Substitutions in a minibinder against a DNA methyltransferase

Target, a DNA methyltransferase: MDEIAVERVLRIVELVPAARVVAYGTVGAVADCSPRYVGRVMREFGSNVTWWRVVNAAGILPPEIFARARIHWEDEGTPHSHDRVERVAFVDVDELDELWRTHGIEPKCG

Starting binder: SEEKREINKIAREIFLDEISKAMKRGDKEKVEKIKSYKRNFREGAKEGIKEAFEKFVRAVASL

Modelled complex:
Amino acid sequence: MDEIAVERVLRIVELVPAARVVAYGTVGAVADCSPRYVGRVMREFGSNVTWWRVVNAAGILPPEIFARARIHWEDEGTPHSHDRVERVAFVDVDELDELWRTHGIEPKCG
Amino acid sequence: SEEKREINKIAREIFLDEISKAMKRGDKEKVEKIKSYKRNFREGAKEGIKEAFEKFVRAVASL
């Protein structure tokens, strides 16, 4: 995988605030890559970032990781029901892009 | 491990900052070196993240 693209995705995920979450597609839109690529990066390198803040568009996680993520959501105060993160917790593309523009380090390809 | 996440975060910030600087100068050789150093950090971190981080910082500082 391209190191620059990988690190861009991971940095964008790190900018998601506590008690908030983001959909894979939203990360991809800001990182200029596909949601599938974001998923690959999260599977391979996600343990080194705040992985519980990245969810599917419905706010649902597979059962095998849901319990671990819920511990983090409760600790951070993330709005959630018994089976999903609430819509109010989602960072949309405009907010994430603003966080990236303000706090990100955008490598420029020459 | 929060410590591992913090070290990875700092290494990522150094990587992206140095890549951005090298790209602005058009220094393609430096870009490839920095990429190589980050790969070495990732591999070395499997055996000891603090030592791997120190090596990464020294390598980048030597550019």
């Amino acid at each position: 995988m391209d190191e620059i693209a990988v690190e861009r995705v991971l940095r964008i995920v790190e900018l998601v605030p506590a008690a908030r979450v983001v959909a894979y597609g939203t990360v991809g839109a800001v990182a200029d890559c596909s949601p599938r690529y974001v998923g690959r990066v999260m599977r391979e390198f996600g343990s080194n970032v705040t992985w519980w803040r990245v969810v599917n568009a419905a706010g649902i996680l597979p059962p095998e990781i849901f319990a671990r993520a819920r511990i983090h959501w409760e600790d951070e105060g993330t709005p959630h029901s018994h089976d999903r993160v609430e819509r109010v917790a989602f960072v949309d593309v405009d907010e994430l892009d603003e966080l990236w523009r303000t706090h990100g380090i955008e490598p420029k390809c020459g | 491990s929060e410590e591992k996440r913090e070290i990875n975060k700092i290494a990522r910030e150094i990587f992206l900052d140095e890549i951005s600087k090298a790209m602005k100068r058009g220094d393609k050789e430096k870009v490839e070196k920095i990429k190589s150093y980050k790969r070495n950090f990732r591999e070395g971190a499997k055996e000891g993240i603090k030592e791997a981080f120190e090596k990464f910082v020294r390598a980048v500082a030597s550019l």

Every structure and binding effect described here was predicted by computation, not measured.

The first mutant, p.Asn8Gly + p.Leu16Asp, took the starting binder as its reference. On binder helix 1, Asn8 had touched target Asn48, and Leu16 had lain against target Glu7, Arg11, Ile105 and Pro107. The pair seemed to leave predicted affinity far lower. No reliable binding arrangement emerged. Glycine may have loosened the helix, and aspartate may have been repelled by target Glu7, but the effects were not separated.

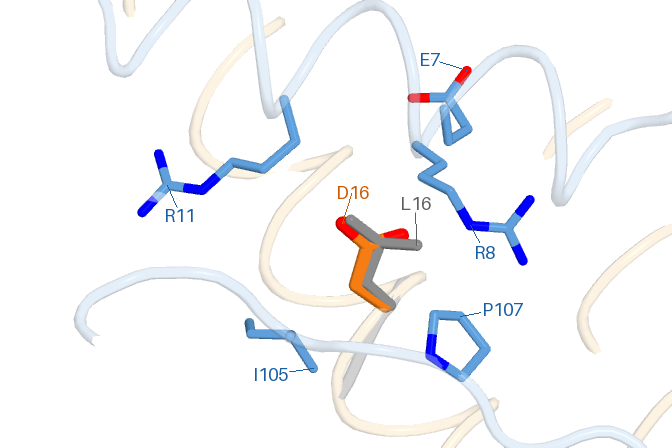
Binder p.Leu16Asp on the reference pose, with the old side chain gray, the new one orange, and target Glu7, Arg8, Arg11, Ile105 and Pro107 blue. Only one of the repeated predictions is pictured each time, with dashes for its possible hydrogen bonds; the description keeps to bonds found in a majority of the models.

Mutant p.Lys35Leu + p.Lys38Tyr + p.Arg42Lys altered binder helix 2. Lys35 had touched target Ile4, Lys38 had formed a salt bridge with target Glu7, and Arg42 had bridged target Glu3 and Glu7 while touching Phe45. Binding was expected to decrease sharply relative to the reference. The binder could not be placed with confidence, perhaps because two positive charges had been removed near an acidic patch.

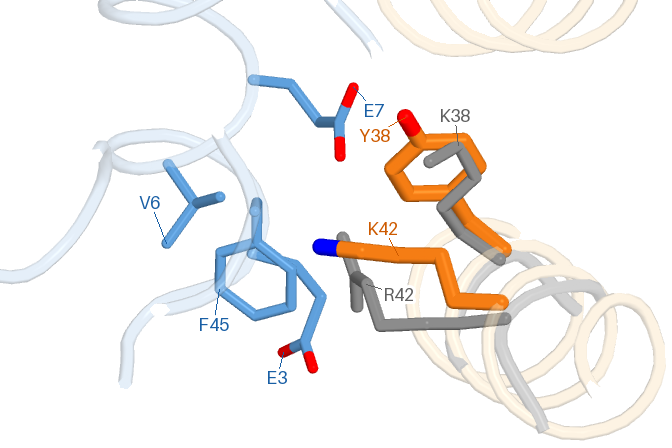
Binder p.Arg42Lys and p.Lys38Tyr on the reference pose, with target Glu3, Val6, Glu7 and Phe45.

In p.Leu16Gln + p.Ile19Lys, two hydrophobic helix 1 residues became polar. Leu16 had contacted target Glu7, Arg11, Ile105 and Pro107, and Ile19 had met target Ile4 and Pro107. Computed binding strength seemed far lower than for the reference. No dependable pose was found. Glutamine and lysine are costly to remove from water and probably covered this partly nonpolar surface poorly.

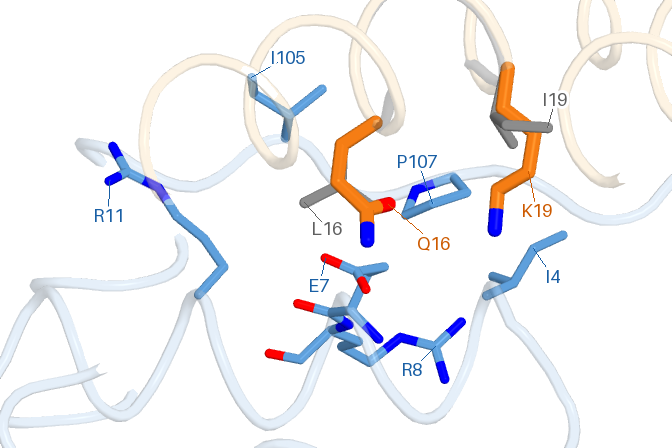
Binder p.Leu16Gln and p.Ile19Lys on the reference pose, with target Ile4, Glu7, Arg11, Ile105 and Pro107.

Next came p.Asn8Ser + p.Glu13Asp + p.Phe15Val, all on helix 1. Asn8 had touched target Asn48, Glu13 had paired with target Arg11, and Phe15 had covered target Glu3, Ile4 and Glu7. As modelled, these substitutions rendered the binder much less potent at binding. Its placement was uncertain. All three side chains became smaller and may have fallen short of their partners.

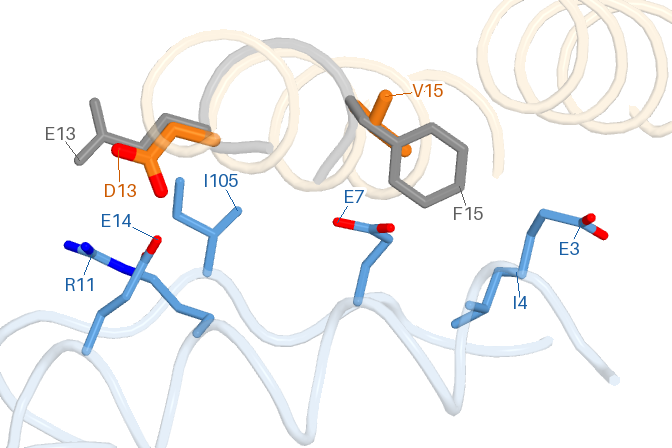
Binder p.Glu13Asp and p.Phe15Val on the reference pose, with target Glu3, Ile4, Glu7 and Arg11.

The single substitution p.Asn8Glu replaced the neutral amide that had rested against Asn48, in a target loop. The model suggested that it left affinity far lower than before. No trustworthy complex was obtained. A negative charge may have been unwelcome here, although the one original contact did not explain so large an effect.

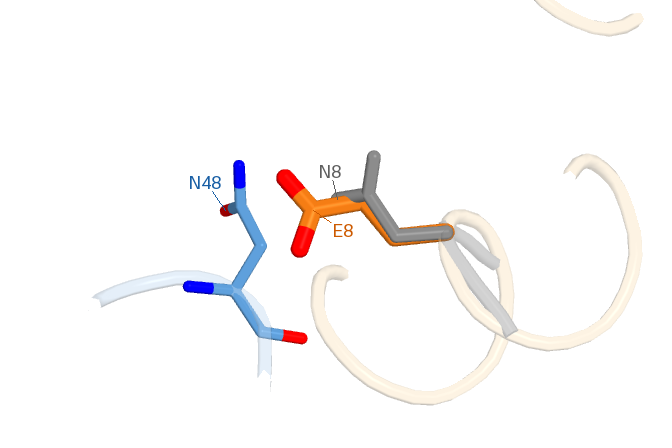
Binder p.Asn8Glu on the reference pose, beside target Asn48.

With p.Phe15Pro, proline replaced the helix 1 ring that had covered target Glu3, Ile4 and Glu7. This appeared to leave predicted affinity much lower. The binder found no well-defined position. Proline lacks the backbone amide hydrogen that a helix uses for hydrogen bonding, so distortion probably compounded the loss of aromatic packing.

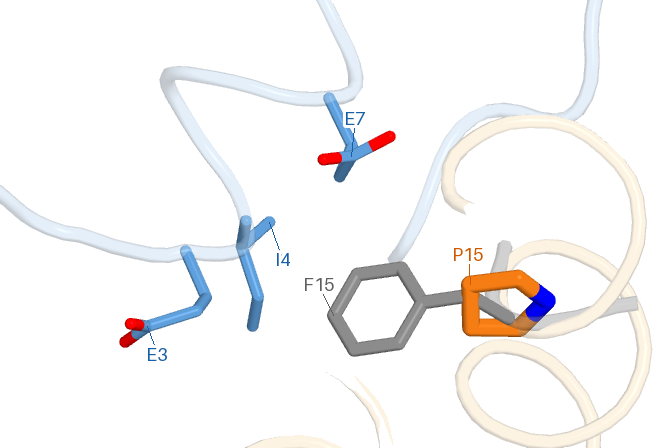
Binder p.Phe15Pro on the reference pose, with target Glu3, Ile4 and Glu7.

Mutant p.Arg12Lys + p.Glu13Asp + p.Leu16Ile kept each residue's chemical class. Arg12, on helix 1, had bridged target Glu7 and Glu14 while lying against Leu10 and Arg11. Glu13 had paired with target Arg11, and Leu16 had touched target Glu7, Arg11, Ile105 and Pro107. Binding was expected to decrease relative to the reference. In a different pose, Lys12 kept only target Glu14, Asp13 grazed target Arg11, and Ile16 met target Glu7, Leu10, Arg11 and Val49. Reach and shape apparently mattered even with charge preserved.

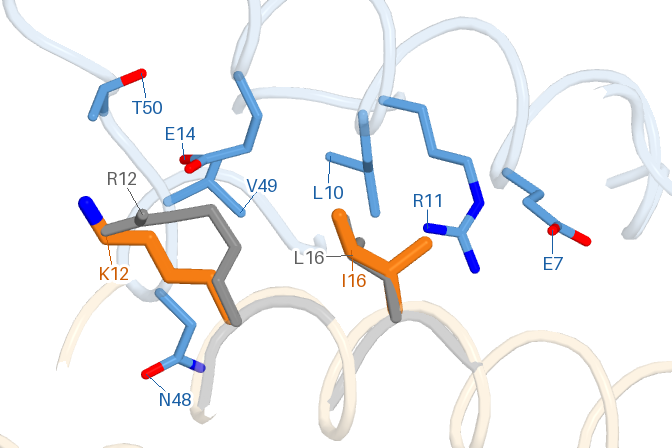
Binder p.Arg12Lys and p.Leu16Ile, with the reference overlaid on the mutant pose, near target Glu7, Leu10, Arg11, Glu14 and Val49.

On helix 2, p.Arg42Phe replaced the arginine that had bridged target Glu3 and Glu7 and touched Phe45. Modelled binding strength seemed lower than for the reference. Phe42 retained only target Phe45, and the pose shifted. Binder Lys38 gained a salt bridge to target Glu3 and contact with Phe45, and binder Ser20 reached target Cys109. Meanwhile, binder Arg5 lost target Asn48 and Trp52, and binder Arg12 lost target Arg11. The new contacts apparently did not make up for the missing charge and the disturbance along helix 1.

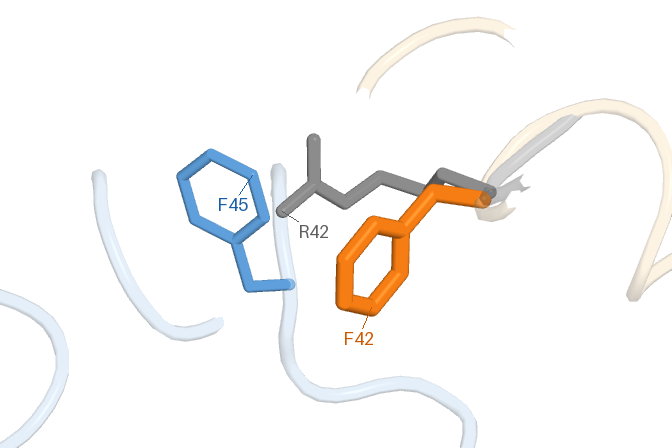
Binder p.Arg42Phe, with the reference overlaid on the mutant pose, beside target Phe45.

In p.Arg12His + p.Ile19Pro, the binder exchanged the arginine spanning target Glu7 and Glu14 and the isoleucine touching target Ile4 and Pro107. The pair was predicted to render it far less potent at binding. No reliable interface emerged. Histidine, shorter and mostly neutral, probably could not sustain the salt bridges, and proline may have bent helix 1.

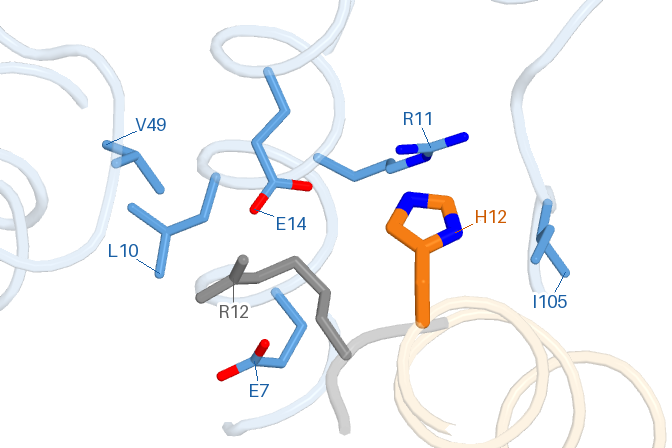
Binder p.Arg12His on the reference pose, with target Glu7, Leu10, Arg11 and Glu14.

Mutant p.Arg12Gln changed only the residue that had bridged target Glu7 and Glu14. The model suggested that this left affinity far lower than before. The binder sat differently, with Gln12 merely brushing target Glu14, Asn48 and Val49. This isolated change supported the inference that a long, positive side chain between the two glutamates held the binder in register.

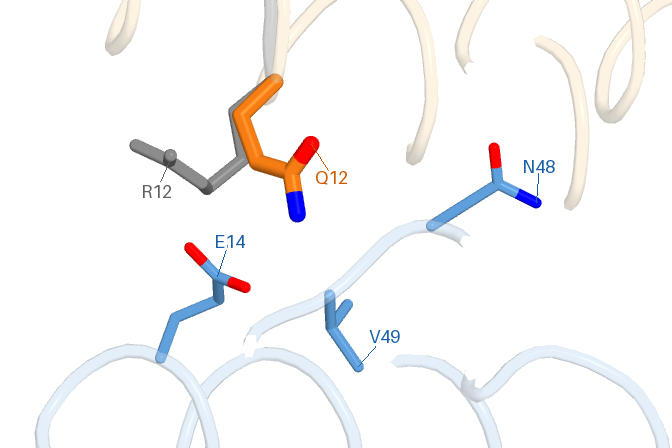
Binder p.Arg12Gln, with the reference overlaid on the mutant pose, near target Glu14, Asn48 and Val49.

The substitution p.Ile19Leu moved a branch point in the side chain that had rested on target Ile4 and Pro107. It seemed to leave computed affinity far lower. No pose could be assigned with confidence. Hydrophobicity was hardly altered, so exact shape may have mattered, though the contacts did not account for the size of the loss.

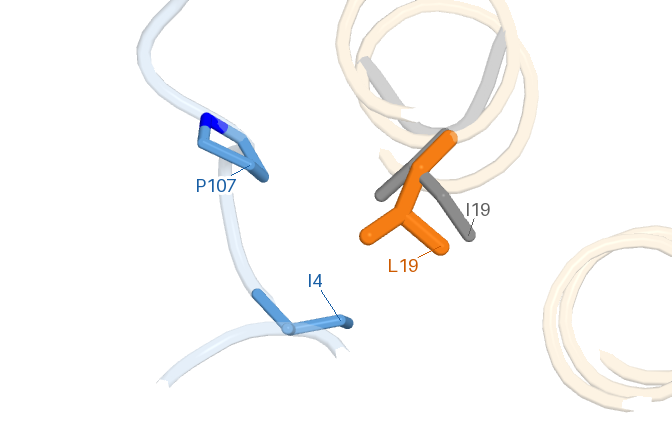
Binder p.Ile19Leu on the reference pose, with target Ile4 and Pro107.

Mutant p.Arg12Leu + p.Glu13Met + p.Asp17Gly removed three charges from helix 1. Arg12 had paired with target Glu7 and Glu14, Glu13 had paired with target Arg11, and Asp17 had skimmed target Ile105. Binding was expected to fall steeply relative to the reference. The docking was unresolved. Losing Arg12 was a plausible cause, given the earlier mutants there, but the other substitutions could have contributed.

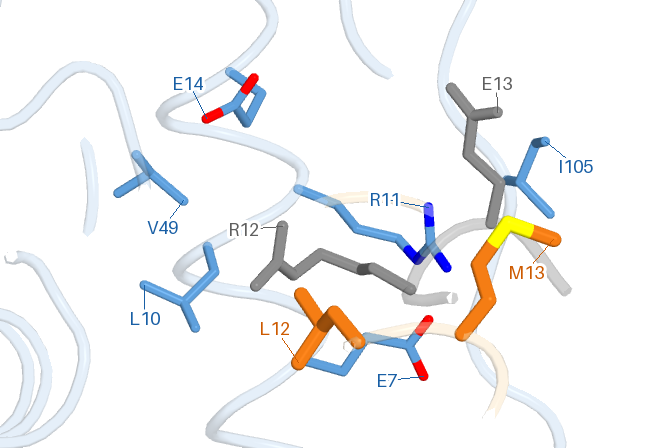
Binder p.Arg12Leu and p.Glu13Met with target Glu7, Leu10, Arg11 and Glu14.

Mutant p.Lys4Arg + p.Asn8Phe altered the beginning of helix 1, where Lys4 had made no lasting target contact and Asn8 had touched target Asn48. Predicted binding strength seemed higher than for the reference, and this mutant took its place. Binder Arg4 formed a hydrogen bond to target Asn48, and Phe8 lay against the same residue. The added bond, the broad ring or both may have secured that loop.

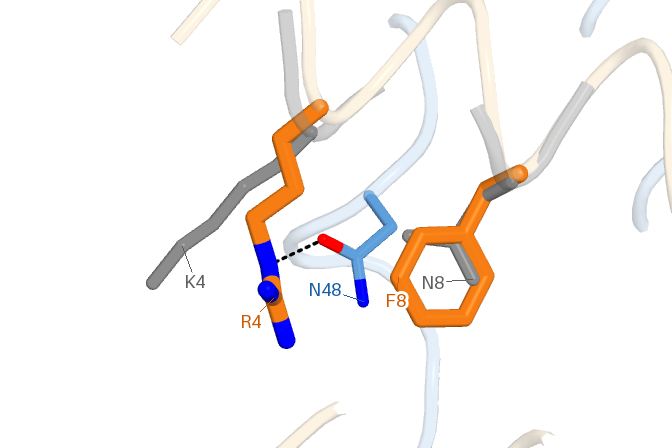
Binder p.Asn8Phe and p.Lys4Arg beside target Asn48.

On that background, p.Glu13Val + p.Lys35Tyr replaced the helix 1 glutamate paired with target Arg11 and the helix 2 lysine touching target Ile4. In the prediction, this rendered the binder much less potent at binding. No convincing pose remained. Valine is a poor helix former, and tyrosine may have crowded the start of the target helix, but neither was examined alone.

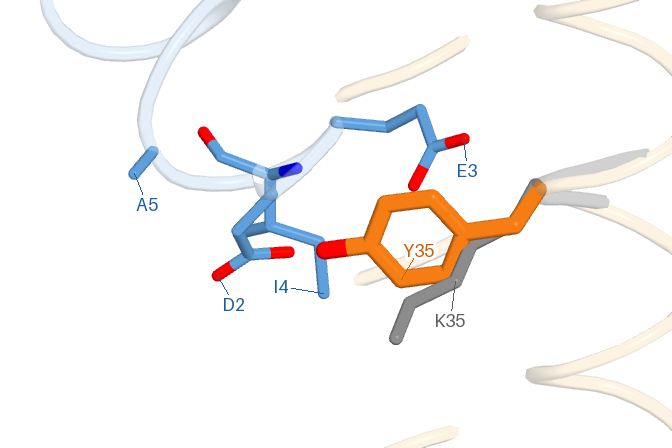
Binder p.Lys35Tyr on the reference pose, with target Asp2, Glu3, Ile4 and Ala5.

With p.Glu13Ile, a hydrophobic residue replaced the salt-bridge partner of target Arg11. The model suggested that this left affinity higher than before, and the mutant became the reference. Ile13 still lay against target Arg11, and binder Lys9 no longer sat close to that like charge. Nonpolar packing and reduced repulsion may have outweighed the lost bridge. Losing the bridge was therefore unlikely to explain, by itself, the earlier results involving position 13.

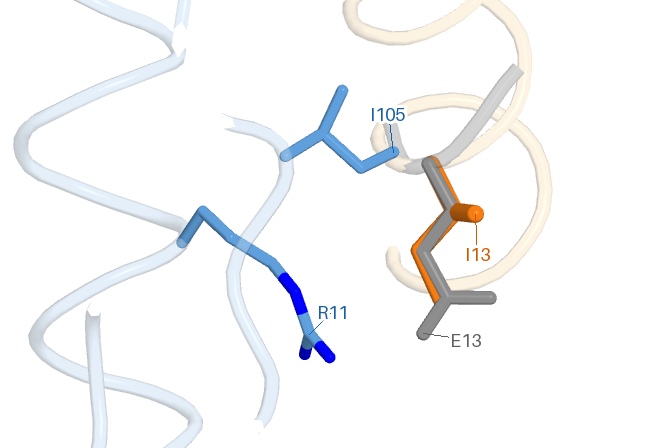
Binder p.Glu13Ile with target Arg11 and Ile105.

The substitution p.Phe53Tyr added a hydroxyl to a helix 3 residue that had no persistent contact with the target. It appeared to leave predicted affinity about where it was, and it was not carried forward. Tyr53 also stayed out of the interface, which probably explained the lack of effect.

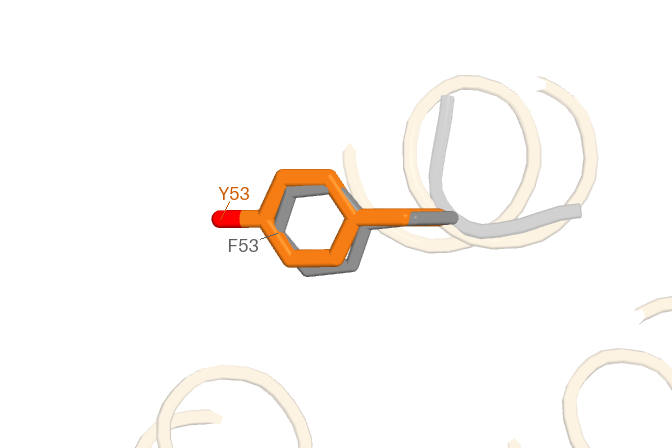
Binder p.Phe53Tyr, with no target residue near enough to be drawn.

Mutant p.Ile10Lys + p.Asp17Ser + p.Arg42Lys spanned helices 1 and 2. Binder Ile10 had had no regular target partner, Asp17 had grazed target Ile105, and Arg42, in this reference, had touched only target Phe45. Binding was expected to increase, and all three substitutions were kept. Lys10 stayed off the target, Ser17 still grazed target Ile105, Lys42 just reached target Glu7, and binder Phe15 lost target Glu3. These contacts did not explain the gain. A more positive net charge may have suited the acidic target, but no single substitution could be credited.

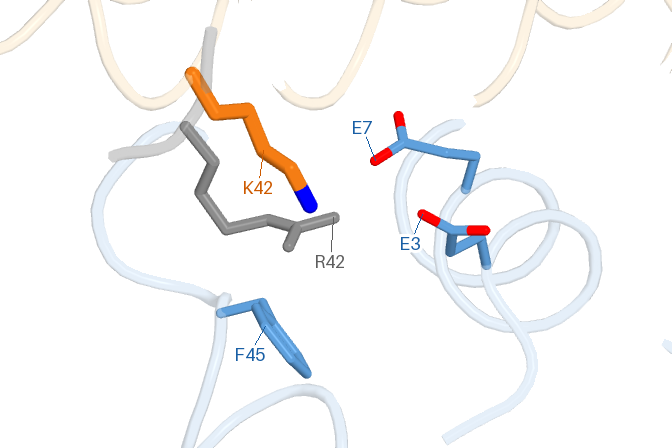
Binder p.Arg42Lys with target Glu3, Glu7 and Phe45.

The best design overall carried p.Lys4Arg + p.Asn8Phe + p.Ile10Lys + p.Glu13Ile + p.Asp17Ser + p.Arg42Lys. It was predicted to bind far better than the starting binder, through a confidently modelled interface.

Final binder: SEERREIFKKARIIFLSEISKAMKRGDKEKVEKIKSYKRNFKEGAKEGIKEAFEKFVRAVASL

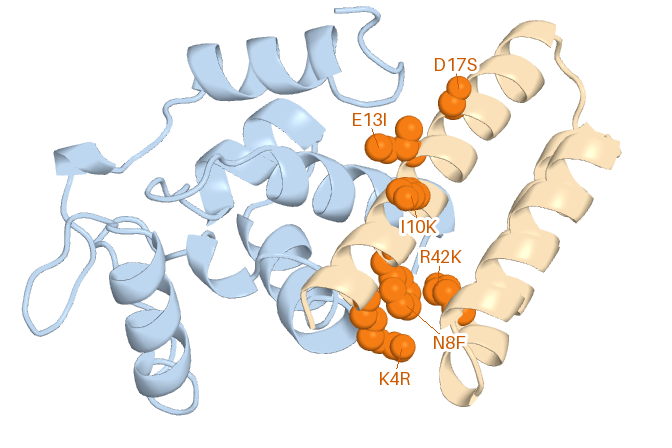
The whole final complex, with the target pale blue, the binder pale orange, and side chains that differ from the start as orange spheres.

The predictions favored a binder that met the target's acidic helix with positive charges and closely fitted hydrophobic residues. At the center, binder Arg12 spanned target Glu7 and Glu14, and every mutant that replaced it fared worse. Beside it, the preferred set was aromatic Phe15 on target Ile4 and Glu7, Leu16 on target Glu7, Arg8, Arg11 and Ile105, and Ile19 on target Ile4. Against target Arg11, isoleucine was favored over glutamate at binder position 13.

Around that core, the predictions favored binder Arg4 and Phe8 together at target Asn48, with binder Arg5 retained against target Asn48, Val49 and Trp52, and binder Lys9 against target Glu14. The preferred helix 2 stayed basic, with Lys35 on target Glu3 and Ile4, Lys38 bridging target Glu7, Arg39 bridging target Glu3, and arginine or lysine at position 42. The predictions argued against proline in helix 1, glutamate at position 8, polar replacements at 16 and 19, and removal of positive charge from helix 2. At position 19, even leucine was disfavored.